# Side-chain choices in a minibinder for a phage recombination protein

The target is a phage recombination protein from Caudoviricetes, or possibly one domain of it.

Target sequence: MTELDINIELAKSLGYEYTVENQGFKLFVYINGLKFDPCNNINQAWVLMLDHDISVTKTSNDTFIGLHCLGSRYNNFDNENLCCDDWVEDKKPLVAAMKTILKIRS

Starting binder, 90 residues: SERARRLAEAEKIVRNFRRLAERPGPEGRELVLEIAELVAGRARRGVTDEDLRFFRRAIFRLLLAGIRDPDGAAPTVRRVLDEVRRYVAQ

The predicted pose of the binder on its target:
């Protein structure tokens, strides 16, 4: 699954009308005339991560895991209730996060 | 129905424990597979949302242990297995 495929599937899952446009020798997703590339755009990725309760952590093998965290985000005395129902590993941190969003939305 | 939803979530949890058993490093592969079987057994009897939260906490603990120290994760796996055994016996 390429980064382009991920960005397309995210746009579809979120209910956006999108286009795929050639820019140089590479294809990009556009929504309302703006490039949509959360696999490489941290500002776009961060909004999606907050909306879907995604965290990213580095592994000992120089990869990253996007975690879907279901624990209380606002209850400190429930630290023992931090939990994870799914994750995706990838070499790139934003790709790990975006793949995890697609997985939990499927 | 709520019962069908909880069963589907339990089945996902079992699949994720089986995924965890495949991660490089943890000596406790067989122990993680035993956790998966205990969860599957509980799911067949009917699971609550409280049960699901307990099992998801176990997933998080094992995943984090494998990330931080895959070669040294086995003691954590043994502790979690013991906790799951006690939990499902009640």

The site lies mostly on the target's strands, where Leu67, Cys83, Cys84 and Trp87 offer nonpolar surface beside the acidic Asp85, Asp86 and Glu89. The binder meets it with helices 1 and 3. All structures and binding effects here are computed, and experiments would be needed to confirm them.

Each design makes one mutation in the running best, initially the starting binder. Below, residues belong to the binder unless marked as the target's.

## Design 1

Problem: Ile59, in helix 3, rests against target Cys84. What happens with valine in place of Ile59?

Solution: Predicted binding is about the same, and the starting binder stays. Val59 touches target Trp87 instead, and the Ile67 backbone gains hydrogen bonds to target Ser60. A slightly smaller branched side chain apparently fits too.

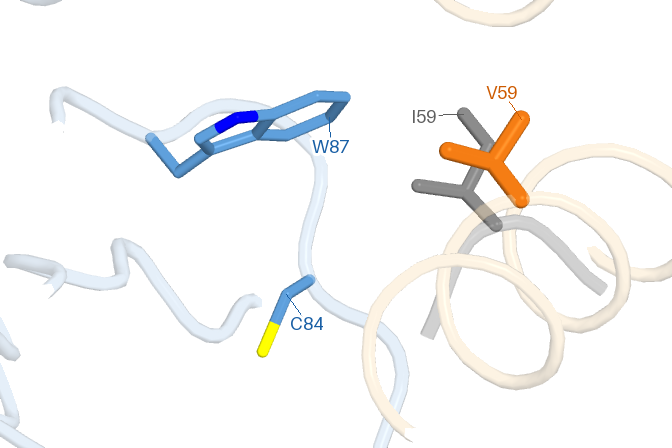
Valine (orange) in place of Ile59 (gray), with target Cys84 and Trp87 (blue). Only one of the repeated predictions is pictured each time, with dashes for its possible hydrogen bonds; the discussion ignores those that don't recur across predictions.

## Design 2

Problem: Lys12, in helix 1, forms salt bridges with target Asp85 and Asp86. How does asparagine in place of Lys12 fare?

Solution: The design ranks about level and is not kept. Asn12 hydrogen-bonds to the backbone of target Asp85, which may offset the lost salt bridges.

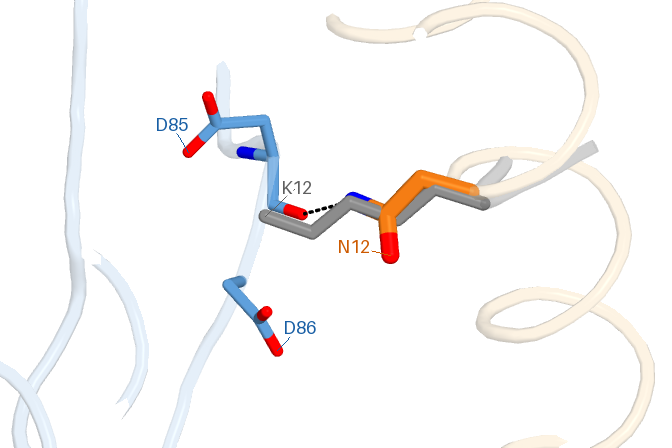
Asparagine in place of Lys12, with target Asp85 and Asp86.

## Design 3

Problem: Asn16, in helix 1, hydrogen-bonds to the backbone of target Asp85 and touches target Trp87. What does glutamate in place of Asn16 do?

Solution: Predicted binding is weaker, so Asn16 stays. The complex cannot be modelled reliably, but glutamate's side chain cannot donate a hydrogen bond, and the target's nearby aspartates probably repel it.

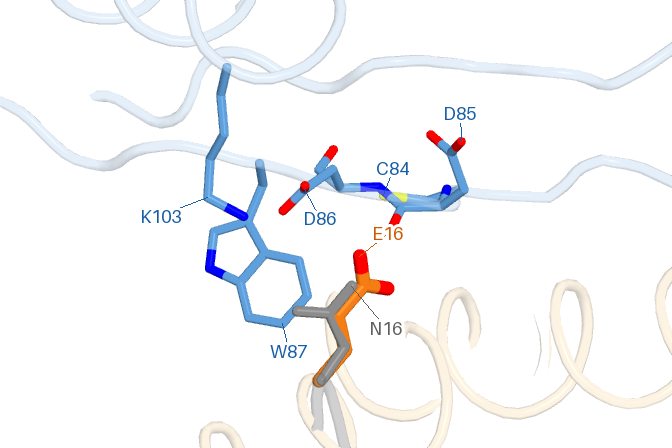
Glutamate in place of Asn16, laid onto the earlier design's pose, with target Asp85, Asp86 and Trp87.

## Design 4

Problem: Leu63, in helix 3, contacts target Leu67 and Trp87. Does isoleucine in place of Leu63 matter?

Solution: The design ranks lower and is dropped. Its placement on the target is uncertain. Isoleucine branches closer to the backbone, which may suit this helical position less well.

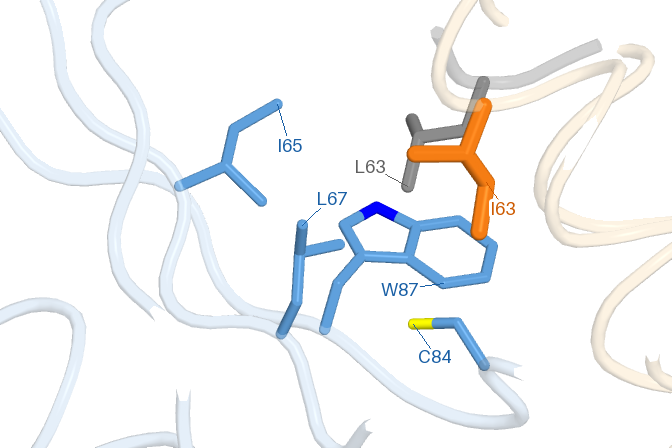
Isoleucine in place of Leu63, with target Leu67 and Trp87.

## Design 5

Problem: Leu20, in helix 1, lies against target Trp87. What follows from tryptophan in place of Leu20?

Solution: Predicted affinity decreases, and leucine stays. No dependable binding arrangement emerges, perhaps because the double ring is too bulky beside target Trp87.

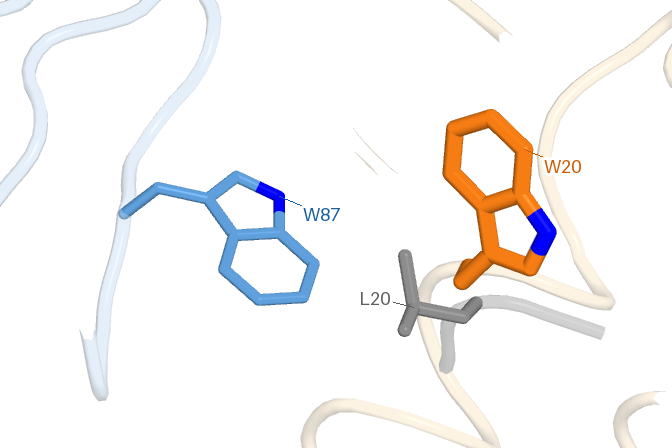
Tryptophan in place of Leu20, with target Trp87.

## Design 6

Problem: Phe60, in helix 3, covers target Leu82, Cys83 and Cys84. How does leucine in place of Phe60 compare?

Solution: Predicted binding is far stronger, and this becomes the running best. Leu60 keeps those partners, while the Ile67 backbone gains hydrogen bonds to target Ser60. Those bonds also appear in design 1 without benefit, so the likelier reason is that the smaller leucine fits this patch better.

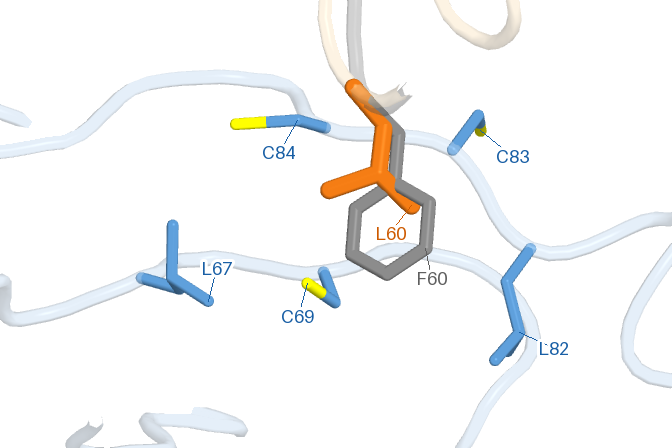
Leucine in place of Phe60, with target Leu82, Cys83 and Cys84.

## Design 7

Problem: Arg23, in helix 1, makes a salt bridge with target Glu89. What is the effect of tyrosine in place of Arg23?

Solution: Predicted affinity increases, so the running best now carries Leu60 and Tyr23. The tyrosine lies against target Trp87 and hydrogen-bonds to target Trp87 and Glu89, while Asn16 gains a hydrogen bond to target Asp86. Ring packing combined with polar bonding seems to outweigh the salt bridge.

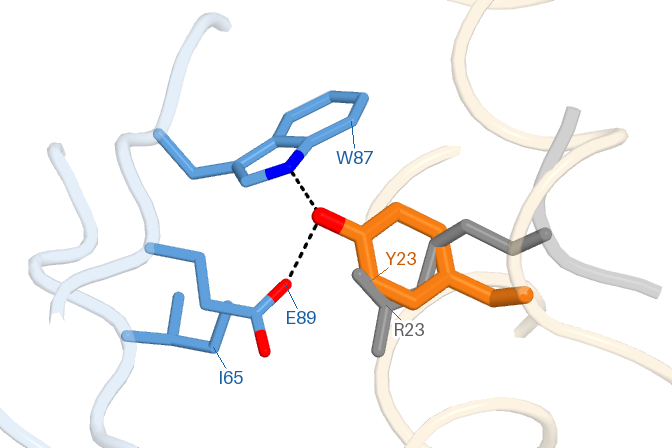
Tyrosine in place of Arg23, with target Ile65, Trp87 and Glu89.

## Design 8

Problem: Leu62, in helix 3, has no consistent contact with the target. What about valine in place of Leu62?

Solution: The ranking hardly moves, and leucine stays. Val62 also lacks a lasting target contact, which probably explains the indifference.

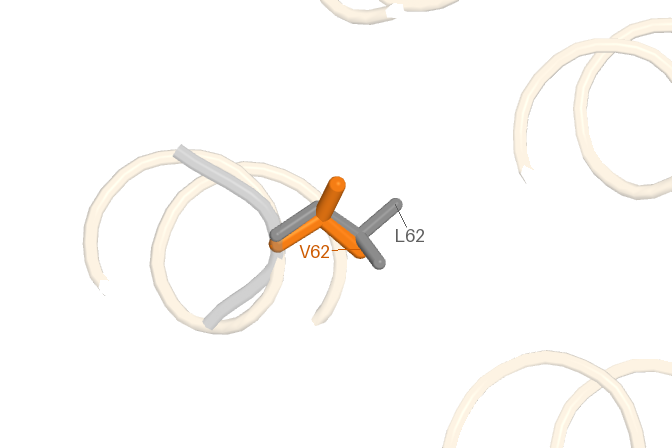
Valine in place of Leu62, with no target residue close enough to show.

## Design 9

Problem: Leu20 still touches target Trp87. How does phenylalanine in place of Leu20 perform?

Solution: This design is expected to be a far weaker binder and is discarded. It has no reliably modelled position on the target. Together with design 5, this suggests that aromatic rings crowd the space beside target Trp87.

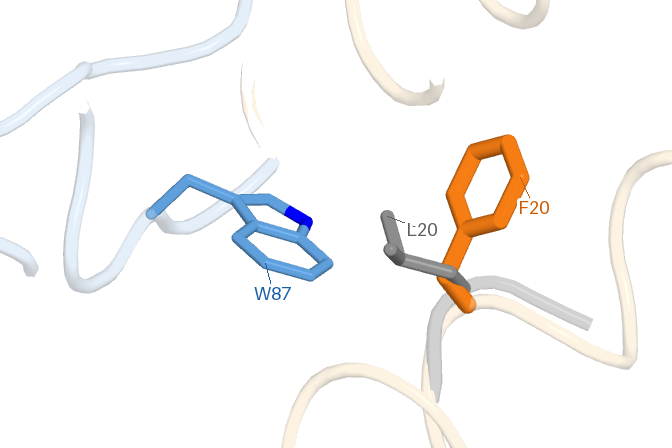
Phenylalanine in place of Leu20, with target Trp87.

## Design 10

Problem: Tyr23 engages target Trp87 and Glu89. What results from valine in place of Tyr23?

Solution: Predicted affinity decreases sharply, so tyrosine stays. Val23 makes no persistent target contact, presumably because it is too short and has no polar group.

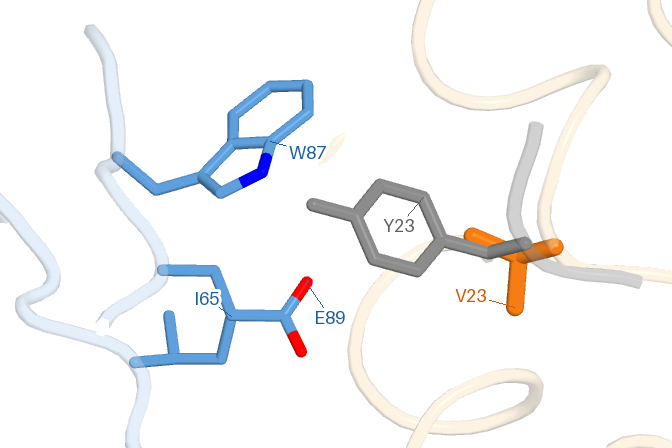
Valine in place of Tyr23, with target Ile65, Trp87 and Glu89.

## Design 11

Problem: Arg56, in helix 3, touches target Leu70, Cys83, Cys84 and Asp85, and its backbone hydrogen-bonds to that of target Cys84. Where does glutamate in place of Arg56 rank?

Solution: It ranks about level and is not kept. Glu56 retains the backbone bond and touches target Cys83 and Asp85, despite the latter's like charge. Lys12 loses its salt bridge to target Asp85, Asn16 loses its bond to target Asp86, and Leu60 reaches target Cys69. The backbone may matter more here than the side chain.

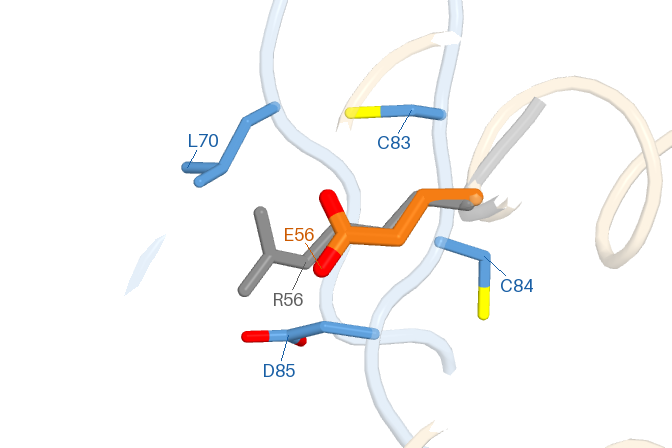
Glutamate in place of Arg56, with target Leu70, Cys83, Cys84 and Asp85.

## Design 12

Problem: Ile59 now contacts target Cys84 and Trp87. What does phenylalanine in place of Ile59 do?

Solution: Predicted binding is much weaker, and isoleucine stays. The bound arrangement is uncertain. Since valine is tolerated in design 1, the ring probably exceeds the available room.

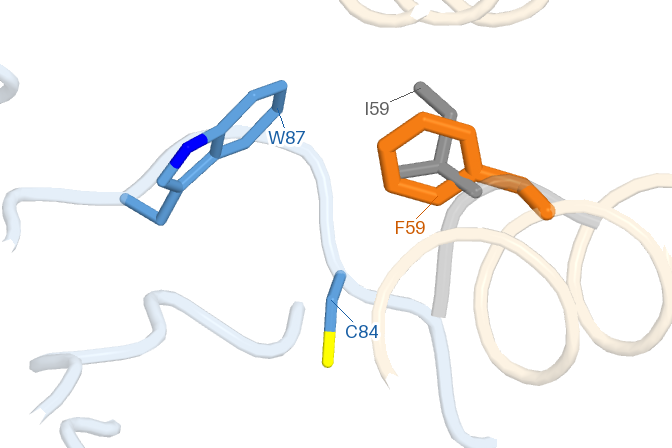
Phenylalanine in place of Ile59, with target Cys84 and Trp87.

## Design 13

Problem: Tyr23 rests on target Trp87 and hydrogen-bonds to it and to target Glu89. How does lysine in place of Tyr23 compare?

Solution: The design ranks far lower and is dropped. Lys23 forms a salt bridge with target Glu89 but leaves target Trp87, and Asn16 loses its bond to target Asp86. As with arginine, charge pairing seems a poor substitute for tyrosine's contacts.

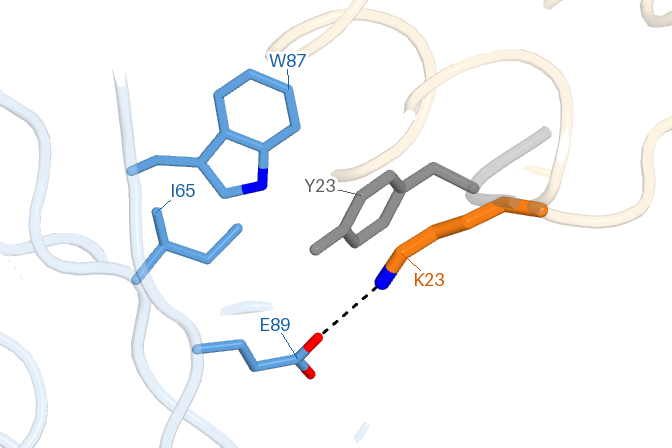
Lysine in place of Tyr23, with target Ile65, Trp87 and Glu89.

## Design 14

Problem: In the running best, Leu63 touches only target Trp87. What happens in this setting with isoleucine in place of Leu63?

Solution: Predicted affinity decreases greatly, so leucine stays. Ile63 touches target Leu67, Cys84 and Trp87, but Lys12 loses its salt bridge to target Asp85 and Asn16 its bond to target Asp86. Design 11 tolerates both losses, so the contacts do not explain the drop. Branching near the backbone may again be responsible.

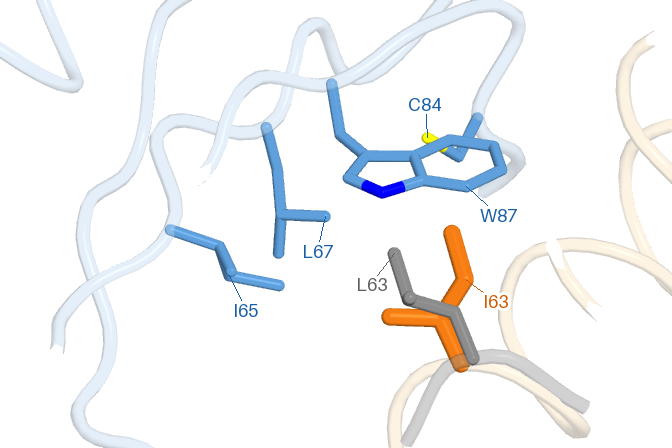
Isoleucine in place of Leu63, with target Leu67, Cys84 and Trp87.

## Design 15

Problem: Arg57, in helix 3, lies against target Cys83. Does valine in place of Arg57 matter?

Solution: Predicted binding is essentially unchanged, and arginine stays. Val57 touches target Asn81 instead, and Tyr23 gains contact with target Ile65. Arginine's length and charge appear dispensable here.

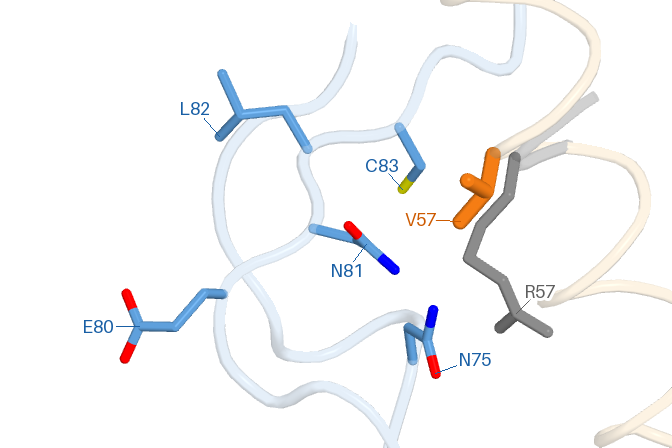
Valine in place of Arg57, with target Glu80, Asn81 and Cys83.

## Design 16

Problem: Leu63 meets target Trp87 from helix 3. What follows from proline in place of Leu63?

Solution: A much weaker binder is expected, and the mutation is discarded. No trustworthy model of the complex results. Proline lacks the backbone hydrogen that helical bonding needs and likely distorts helix 3.

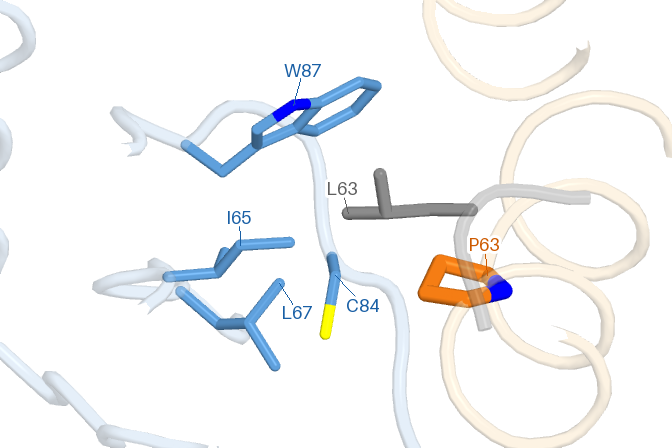
Proline in place of Leu63, with target Leu67, Cys84 and Trp87.

## Design 17

Problem: Leu60 now contacts target Leu67, Leu82, Cys83 and Cys84. How does tryptophan in place of Leu60 fare?

Solution: It ranks far lower, so leucine stays. Trp60 keeps these partners except target Cys83. Arg56 loses its backbone bond to target Cys84, and Asn16 its bond to target Asp86. Like phenylalanine, tryptophan may keep helix 3 from settling against the strand.

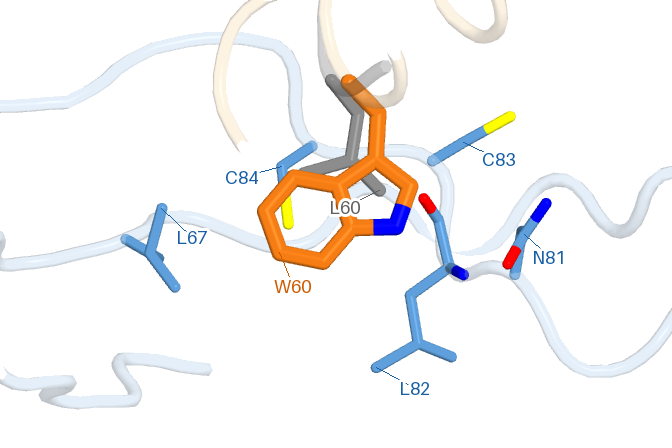
Tryptophan in place of Leu60, with target Leu67, Leu82, Cys83 and Cys84.

## Design 18

Problem: Arg19, in helix 1, forms a salt bridge with target Asp86, lies against target Trp87 and hydrogen-bonds to its backbone. It also sits near the positive target Lys103. What does methionine in place of Arg19 do?

Solution: Predicted binding is far weaker, and arginine stays. Met19 retains only the packing against target Trp87. The lost polar bonds apparently outweigh any relief from charge repulsion.

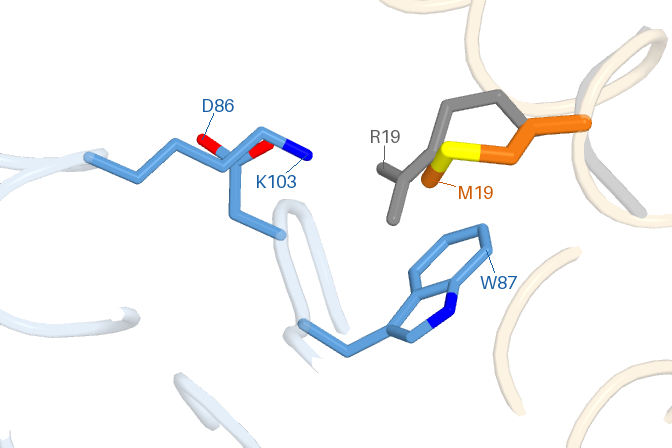
Methionine in place of Arg19, with target Asp86, Trp87 and Lys103.

## Design 19

Problem: Arg56 touches target Leu70, Cys83, Cys84 and Asp85, with a backbone bond to target Cys84. Where does phenylalanine in place of Arg56 rank?

Solution: It ranks about the same and is not kept. Phe56 preserves all these contacts, and both it and Arg53 reach target Tyr74. The added contact brings no clear predicted gain, again suggesting a tolerant position.

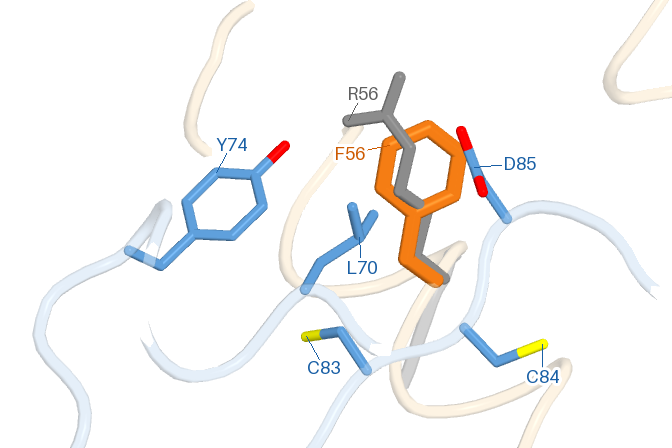
Phenylalanine in place of Arg56, with target Leu70, Tyr74 and Cys84.

## What this target wants from a binder

The overall best is design 7, with leucine in place of Phe60 and tyrosine in place of Arg23. It ranks far higher than the start, and its interface is predicted with confidence.

Final sequence: SERARRLAEAEKIVRNFRRLAEYPGPEGRELVLEIAELVAGRARRGVTDEDLRFFRRAILRLLLAGIRDPDGAAPTVRRVLDEVRRYVAQ

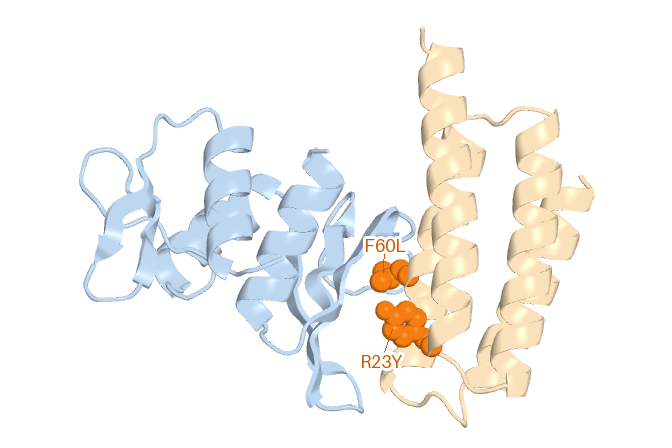
The final complex, with the target pale blue, the binder pale orange and the changed side chains, Tyr23 and Leu60, as orange spheres.

The predictions favor a binder that surrounds target Trp87 and makes polar bonds along its strand. In helix 1, that means asparagine at 16 for hydrogen bonding, arginine at 19 to pair with target Asp86, leucine at 20, and tyrosine at 23 to engage both target Trp87 and Glu89. In helix 3, they favor modest aliphatic side chains: isoleucine or valine at 59, and leucine at 60 and 63. The backbones of residues 56 and 67 add hydrogen bonds to target Cys84 and Ser60, respectively.

Positions 12, 56, 57 and 62 tolerate the replacements tried. The predictions disfavor aromatic rings at 20, 59 and 60, glutamate at 16, methionine at 19, valine or a positive side chain at 23, and isoleucine or proline at 63.